Engineer: The target is a ribonuclease H from the DPANN group, possibly just one domain: MMKKNVLEIATDGACSGNPGQMGLGVVISENGRVVRRISKPAGFGTNNRAEYLAIILALKEALKLGADSVKITSDSQLVIMQITGKYRIKSDELRKLKEEADSLAKKFREVKFRWVGREENFMADALAKAASMML

The starting binder is a nanobody: QVQLVESGGGLVQAGGSLRLSCAASGSNVSDYIWGWYRQAPGKQRELVAAIVSPDQILYADSVKGRFTLSRDNAKNTVYLQMNSLKPEDTAVYYCNVVSKKEYWGQGTQVTVSS

Predicted starting complex, target first:
Amino acid sequence: MMKKNVLEIATDGACSGNPGQMGLGVVISENGRVVRRISKPAGFGTNNRAEYLAIILALKEALKLGADSVKITSDSQLVIMQITGKYRIKSDELRKLKEEADSLAKKFREVKFRWVGREENFMADALAKAASMML
Amino acid sequence: QVQLVESGGGLVQAGGSLRLSCAASGSNVSDYIWGWYRQAPGKQRELVAAIVSPDQILYADSVKGRFTLSRDNAKNTVYLQMNSLKPEDTAVYYCNVVSKKEYWGQGTQVTVSS
């Protein structure tokens, strides 16, 4: 019998200024072990755009890895509350990003989103910050 | 618990070189993200260079081509080779490692005179 492939993914978006150069950090773990780290520049934008793009990147990478289910964590309360439907989204840009995240999320059996404090997200934060300082 | 010890800072004339070292003790840190940051008086701490994965090293644009970050896993040590130093490189340089937790060294002063 095939076992389910569940990934735990920490995400963070960073910005040098707001707006400024964006960086994305993604840390993918399986069974408590880090299996992939991603540090990726994401162009010019805002903190909230960077946070959404990091979640979108995480979902795309989880699909490439063949994950059945994912748990996504972020230290952005705003983005987590918007994605889970608890906050309204007034920005057309962020609404389009949420729609992209939703479309990707439908490809999994289950996607859970969890908000965490910054002290529980240090590795993703470091990856995002490093990428935001690239040009 | 991880302890970081920086060394190699000092006073140097513009155009000179310095090599900073950061040695880690207390735990196995082979899987950690290593970085060098710097903070000049009155400025925010900024990233200088980082090893973000086994095959990816990132540099701030202001130091690309002048600074080289390397790692000696057998000694649990990273090195920052700083060439063609400029007065604007003057700062306290901090070593940092990150996993589930973040650790910082005490810093080493680099002063570049004109």

Where does it sit?

Analyst: Mainly on a helical stretch of the target from Phe122 to Met134, plus Leu135 just beyond it and the strand residues Arg37 and Ser39. All three CDRs and some framework residues take part. Numbering is sequential along each chain, not an antibody scheme. Every structure and outcome here is a computed prediction, untested by experiment.

Engineer: Take Ser99→Ile in the binder's CDR3. The serine only grazes the target's Phe122 and Met123.

Analyst: The mutant is predicted to bind worse, and cannot be placed reliably on the target. Hydrophobic neighbours might seem to invite isoleucine, but the loop may depend on serine's size or polarity.

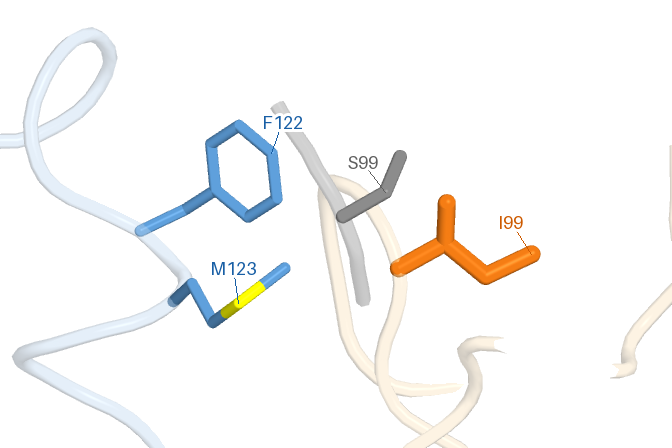
Ser99→Ile near target Phe122 and Met123, with the old side chain gray, the new one orange and target residues blue. In every panel, a dashed line is a polar contact in that particular model; the discussion ignores those that don't recur across predictions.

Engineer: And Ile33→His, in CDR1? Ile33 rests against the target's Met123 and Leu127.

Analyst: Predicted binding is worse, with no dependable pose. A polar ring probably suits those greasy side chains poorly. The starting design remains the current lead.

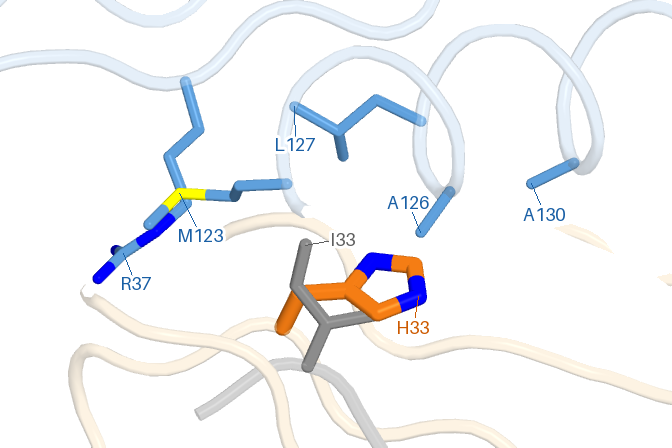
Ile33→His among target Arg37, Met123, Ala126, Leu127 and Ala130.

Engineer: What about Tyr59→Thr/Val98→Ile? Tyr59 in CDR2 has no consistent contact, while Val98 in CDR3 meets the target's Phe122, Met123 and Ala126.

Analyst: This pair is predicted to bind better and becomes the current lead. Thr59 brushes Met134, and Ile98 lies against Phe122 and Ala126. In the framework, Glu46 reaches the target's Leu135, and Leu47 forms a backbone-to-backbone hydrogen bond with Met133. The binder may sit more snugly, but neither edit can be credited alone.

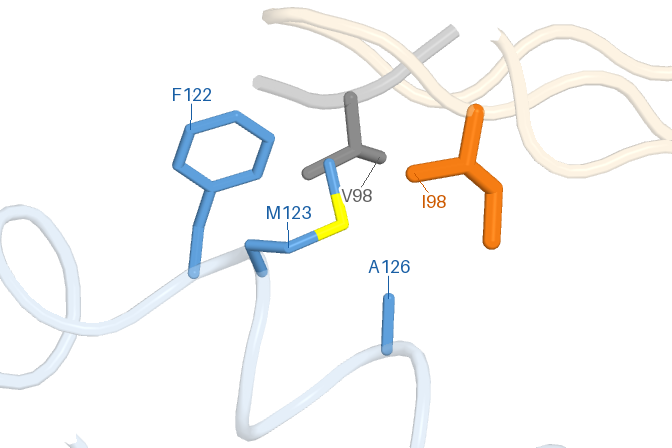
Val98→Ile beside target Phe122, Met123 and Ala126.

Engineer: Glu102→Gln? In the current lead, this CDR3 glutamate has no lasting target contact.

Analyst: It is predicted to bind worse, and its placement is uncertain. Contacts don't explain why removing the charge matters.

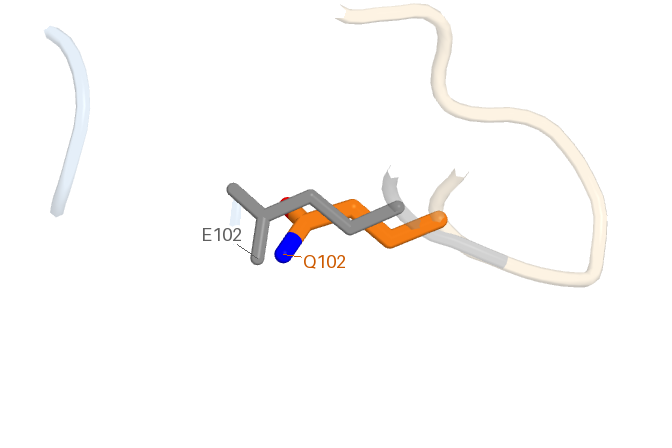
Glu102→Gln, with no target residue near enough to draw.

Engineer: How about Ile33→Trp, at the contact with the target's Met123 and Leu127?

Analyst: Predicted binding is far worse, and no trustworthy pose emerges. Tryptophan is hydrophobic, but probably too bulky here.

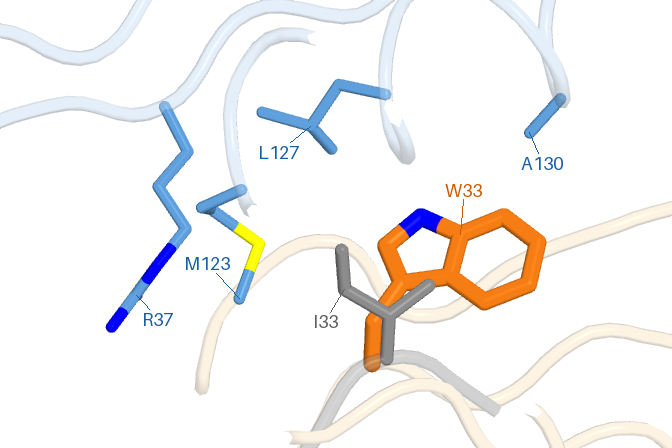
Ile33→Trp among target Arg37, Met123, Leu127 and Ala130.

Engineer: Asp55→Asn, in CDR2? The aspartate makes no regular contact with the target.

Analyst: The mutant is predicted to bind about the same. Asn55 also stays clear, so the charge seems unimportant. The current lead keeps Asp55.

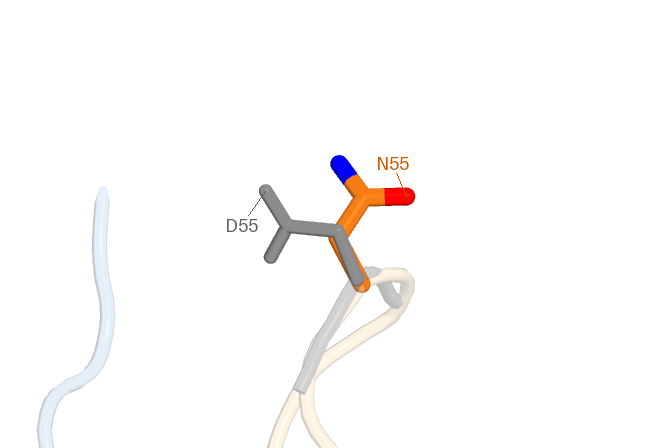
Asp55→Asn, with no target residue in drawing range.

Engineer: Consider Ser53→Ala/Ser99→Ala. Ser53 in CDR2 leans on the target's Arg37, and Ser99 skims Phe122 and Met123.

Analyst: Together they are predicted to bind worse. Ala53 keeps only a faint contact with Arg37, while Ala99 skims the same residues as before. Losing either hydroxyl could be responsible.

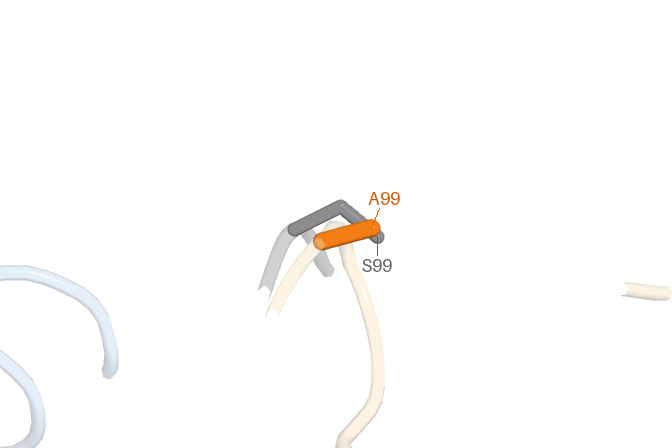
Ser99→Ala, with no target residue close enough to show.

Engineer: Leu58→Ala? In the current lead, this CDR2 leucine touches the target's Ser39 and Ala131.

Analyst: That mutant is predicted to bind far better and takes over as the current lead. The binder shifts, settling Ala58 against Ala130, Met133 and Met134. Binder Ile33 gains Arg37, Leu47 gains Lys129, and Gln56 gains Met134. In exchange, binder Tyr37 leaves Met133, Glu46 leaves Leu135, and Leu47 loses its backbone hydrogen bond. The small side chain probably allows a fit against the helix that leucine obstructs.

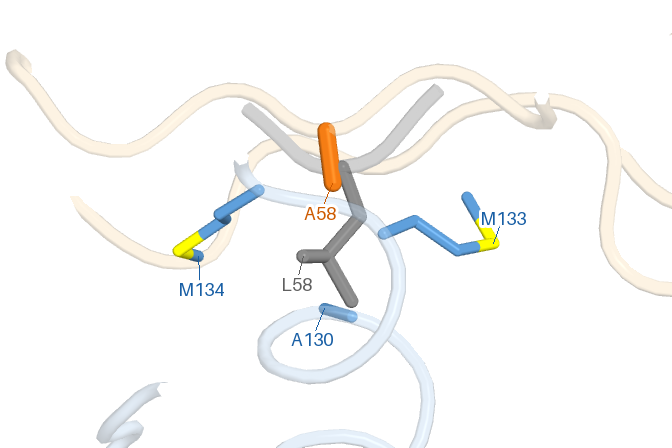
Leu58→Ala by target Ala130, Met133 and Met134, with the earlier binder overlaid on the new pose.

Engineer: What of Asp31→Asn/Ile33→Pro? Asp31 in CDR1 has a backbone hydrogen bond to the target's Arg37, and Ile33 now touches Arg37 and Leu127.

Analyst: The prediction is far worse binding. The pose moves, Asn31 loses the hydrogen bond, and Pro33 lies against Ala126, Leu127 and Ala130. Binder Tyr32 and Tyr37 pick up contacts, but Leu47 leaves Lys129 and Met133, and Val52 leaves Leu127. Proline may distort CDR1, though the asparagine could contribute.

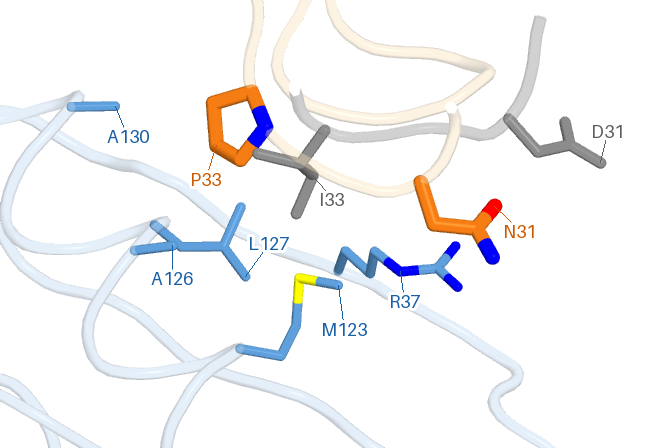
Asp31→Asn/Ile33→Pro near target Arg37, Met123, Ala126, Leu127 and Ala130.

Engineer: And Ile33→Thr/Glu102→Pro? Ile33 has those same contacts, and Glu102 now sits against the target's Phe122.

Analyst: This one is predicted to bind worse. Thr33 hardly reaches Arg37 and Leu127. Pro102 keeps Phe122, but Ile98 loses it, although Leu47 and Val52 add contacts elsewhere. Threonine may be too small and polar, or proline may disturb CDR3.

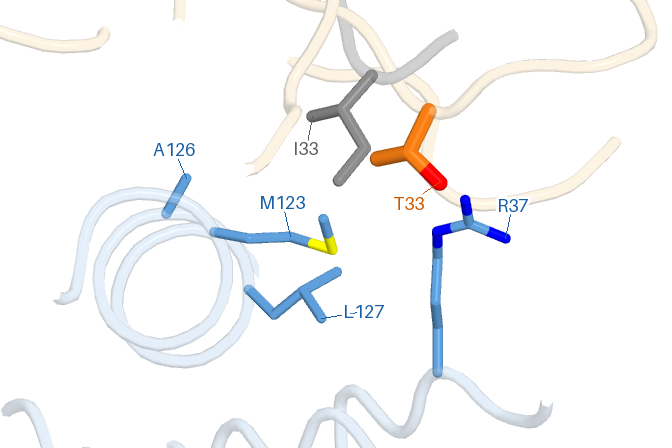
Ile33→Thr near target Arg37, Met123, Ala126 and Leu127.

Engineer: Ala58→Phe? The alanine sits against the target's Ala130, Met133 and Met134.

Analyst: Far worse binding is predicted, without a reliable pose. Alanine also outperforms leucine, so space here looks tight.

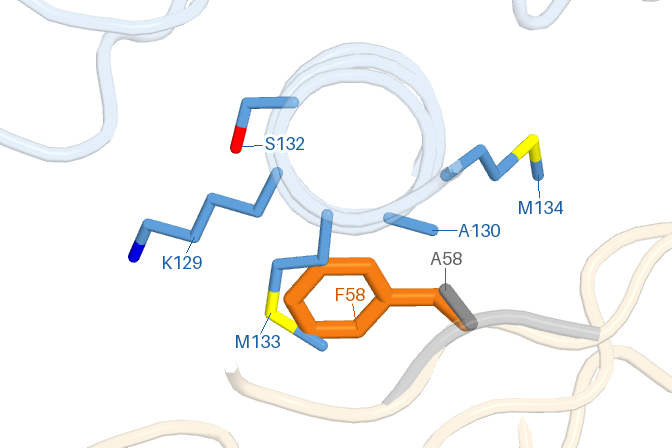
Ala58→Phe, overlaid on the earlier pose, by target Lys129, Ala130, Ser132, Met133 and Met134.

Engineer: Next door, Thr59→Trp? The threonine lightly brushes the target's Met133.

Analyst: It is predicted to bind far worse. Trp59 still only brushes Met133. Leu47 trades Lys129 for Ala130, Ile33 loses Arg37, and Ala58 loses Met133. The large ring may unsettle its neighbours' fit.

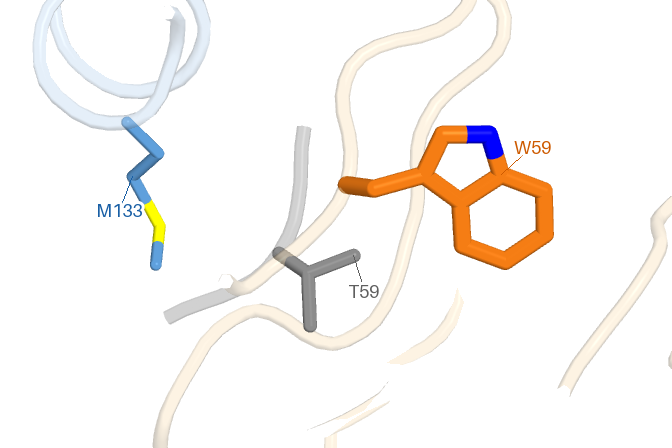
Thr59→Trp beside target Met133.

Engineer: How does Ile33→Leu/Ser99→Asp fare? Ile33 contacts the target's Arg37 and Leu127, and Ser99 just reaches Met123.

Analyst: Far worse, in predicted binding. Leu33 keeps Leu127 but not Arg37, and Asp99 stays marginal against Met123. Leucine's different branching or a charge beside a hydrophobic patch could be the cause.

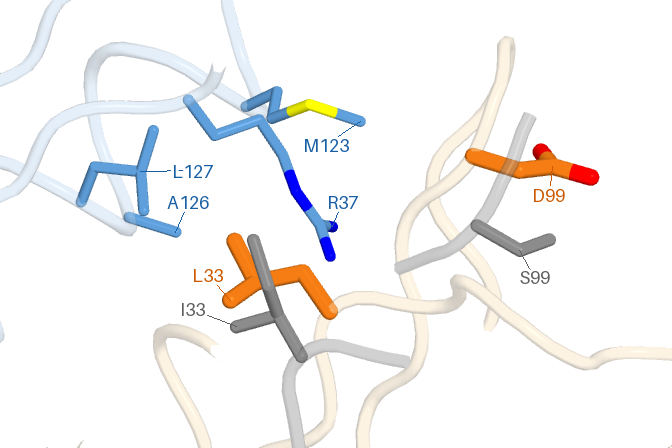
Ile33→Leu/Ser99→Asp near target Arg37, Met123, Ala126 and Leu127.

Engineer: Tyr32→Glu, in CDR1? The tyrosine has no persistent target contact.

Analyst: The mutant is predicted to bind better and becomes the current lead. Glu32 forms a salt bridge with the target's Arg37. Pairing with that positive charge probably explains the gain.

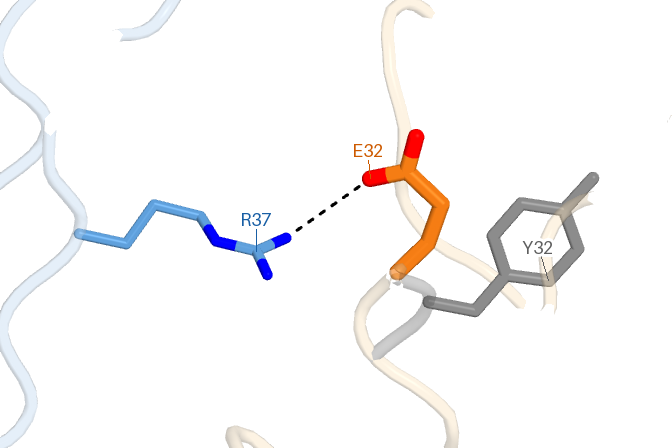
Tyr32→Glu beside target Arg37.

Engineer: Ser99→Val/Lys100→Ile? Both CDR3 residues graze the target's Phe122, and Ser99 also grazes Met123.

Analyst: Predicted binding is far worse, and the pose is unresolved. Two branched hydrophobic residues may change the loop's shape, though their effects can't be separated.

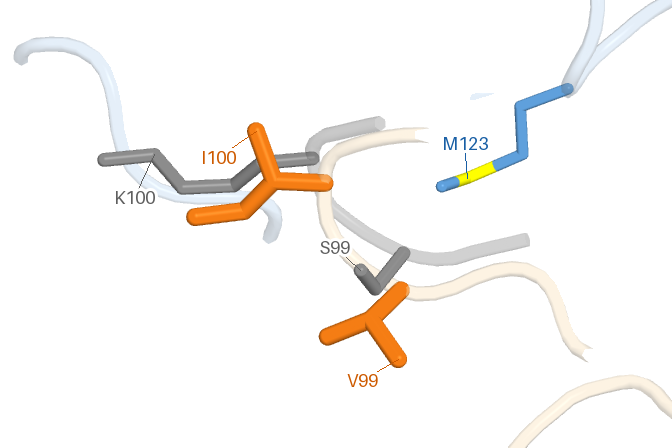
Ser99→Val/Lys100→Ile near target Met123.

Engineer: What about Glu32→Tyr/Ser99→Thr? Glu32 holds the salt bridge to the target's Arg37, and Ser99 skims Phe122 and Met123.

Analyst: These are predicted to bind far worse. Tyr32 only brushes Arg37, Ile33 loses that residue, and Thr99 skims Met123 alone. The missing salt bridge likely accounts for part of the drop, and threonine may add to it.

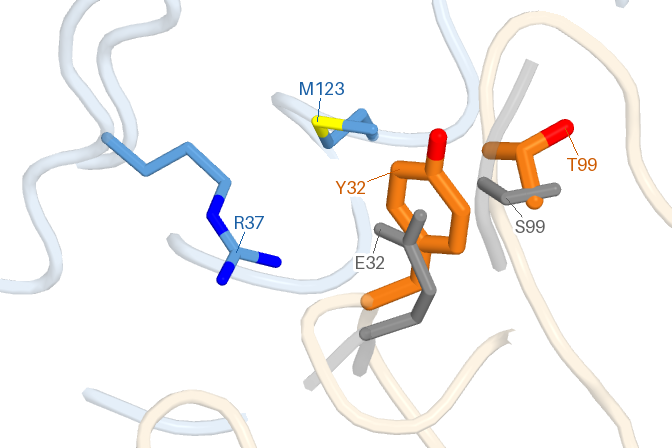
Glu32→Tyr/Ser99→Thr near target Arg37 and Met123.

Engineer: Asp31→Ser? Asp31 makes the backbone hydrogen bond to the target's Arg37.

Analyst: Predicted binding is essentially unchanged. Ser31 preserves the bond, presumably because it needs no particular side chain. The current lead keeps Asp31.

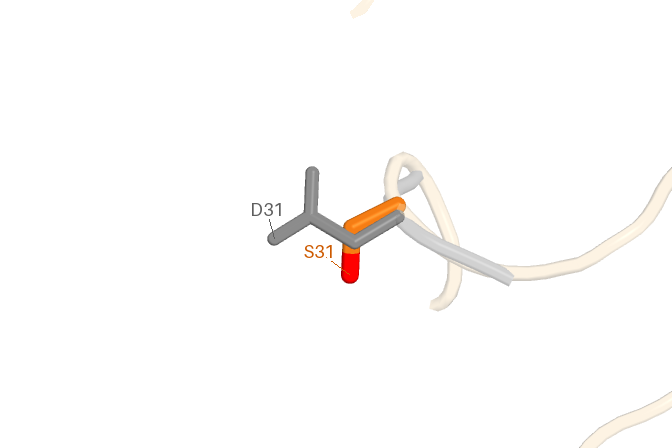
Asp31→Ser, with no target residue near enough to appear.

Engineer: Which design comes out best overall?

Analyst: The one carrying Tyr32→Glu/Leu58→Ala/Tyr59→Thr/Val98→Ile. It is predicted to bind far better than the start, with a confidently modelled interface. Its sequence is: QVQLVESGGGLVQAGGSLRLSCAASGSNVSDEIWGWYRQAPGKQRELVAAIVSPDQIATADSVKGRFTLSRDNAKNTVYLQMNSLKPEDTAVYYCNVISKKEYWGQGTQVTVSS

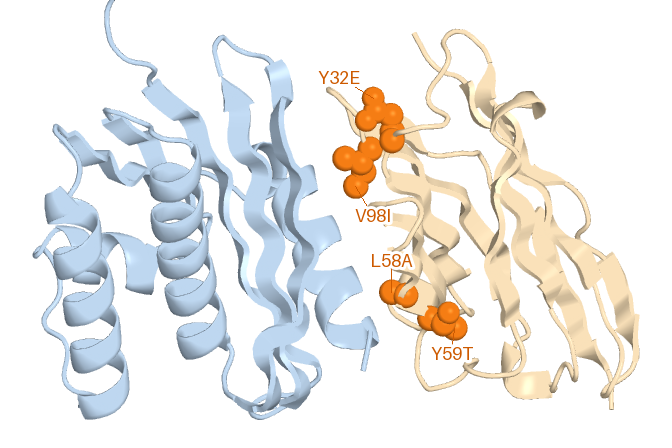
The whole final complex, with the target pale blue, the binder pale orange and side chains changed from the start as orange spheres.

Engineer: So what does this target want from a binder?

Analyst: The predictions favor closely fitted hydrophobic contacts along its helical face, with polar anchors around them. On the binder, that means a small Ala58 against the target's Ala130, Met133 and Met134, and Ile33 against Arg37, Met123 and Leu127. Ile98 covers Phe122 and Met123, Glu102 adjoins Phe122, Val52 meets Ser39 and Leu127, and Leu47 meets Lys129 and Met133.

The target's Arg37 favors an acidic partner at binder position 32 and a backbone hydrogen bond from position 31, where aspartate or serine serves. Binder Gln56 and Lys64 hydrogen-bond to the backbone of the target's Ser39 and Met133, respectively.

The predictions argue against bulky rings at binder positions 33, 58 and 59, and against swapping Glu102 for glutamine. They also favor keeping Ile33 and Ser99: every mutant replacing either is predicted to bind worse, although most carry a second edit.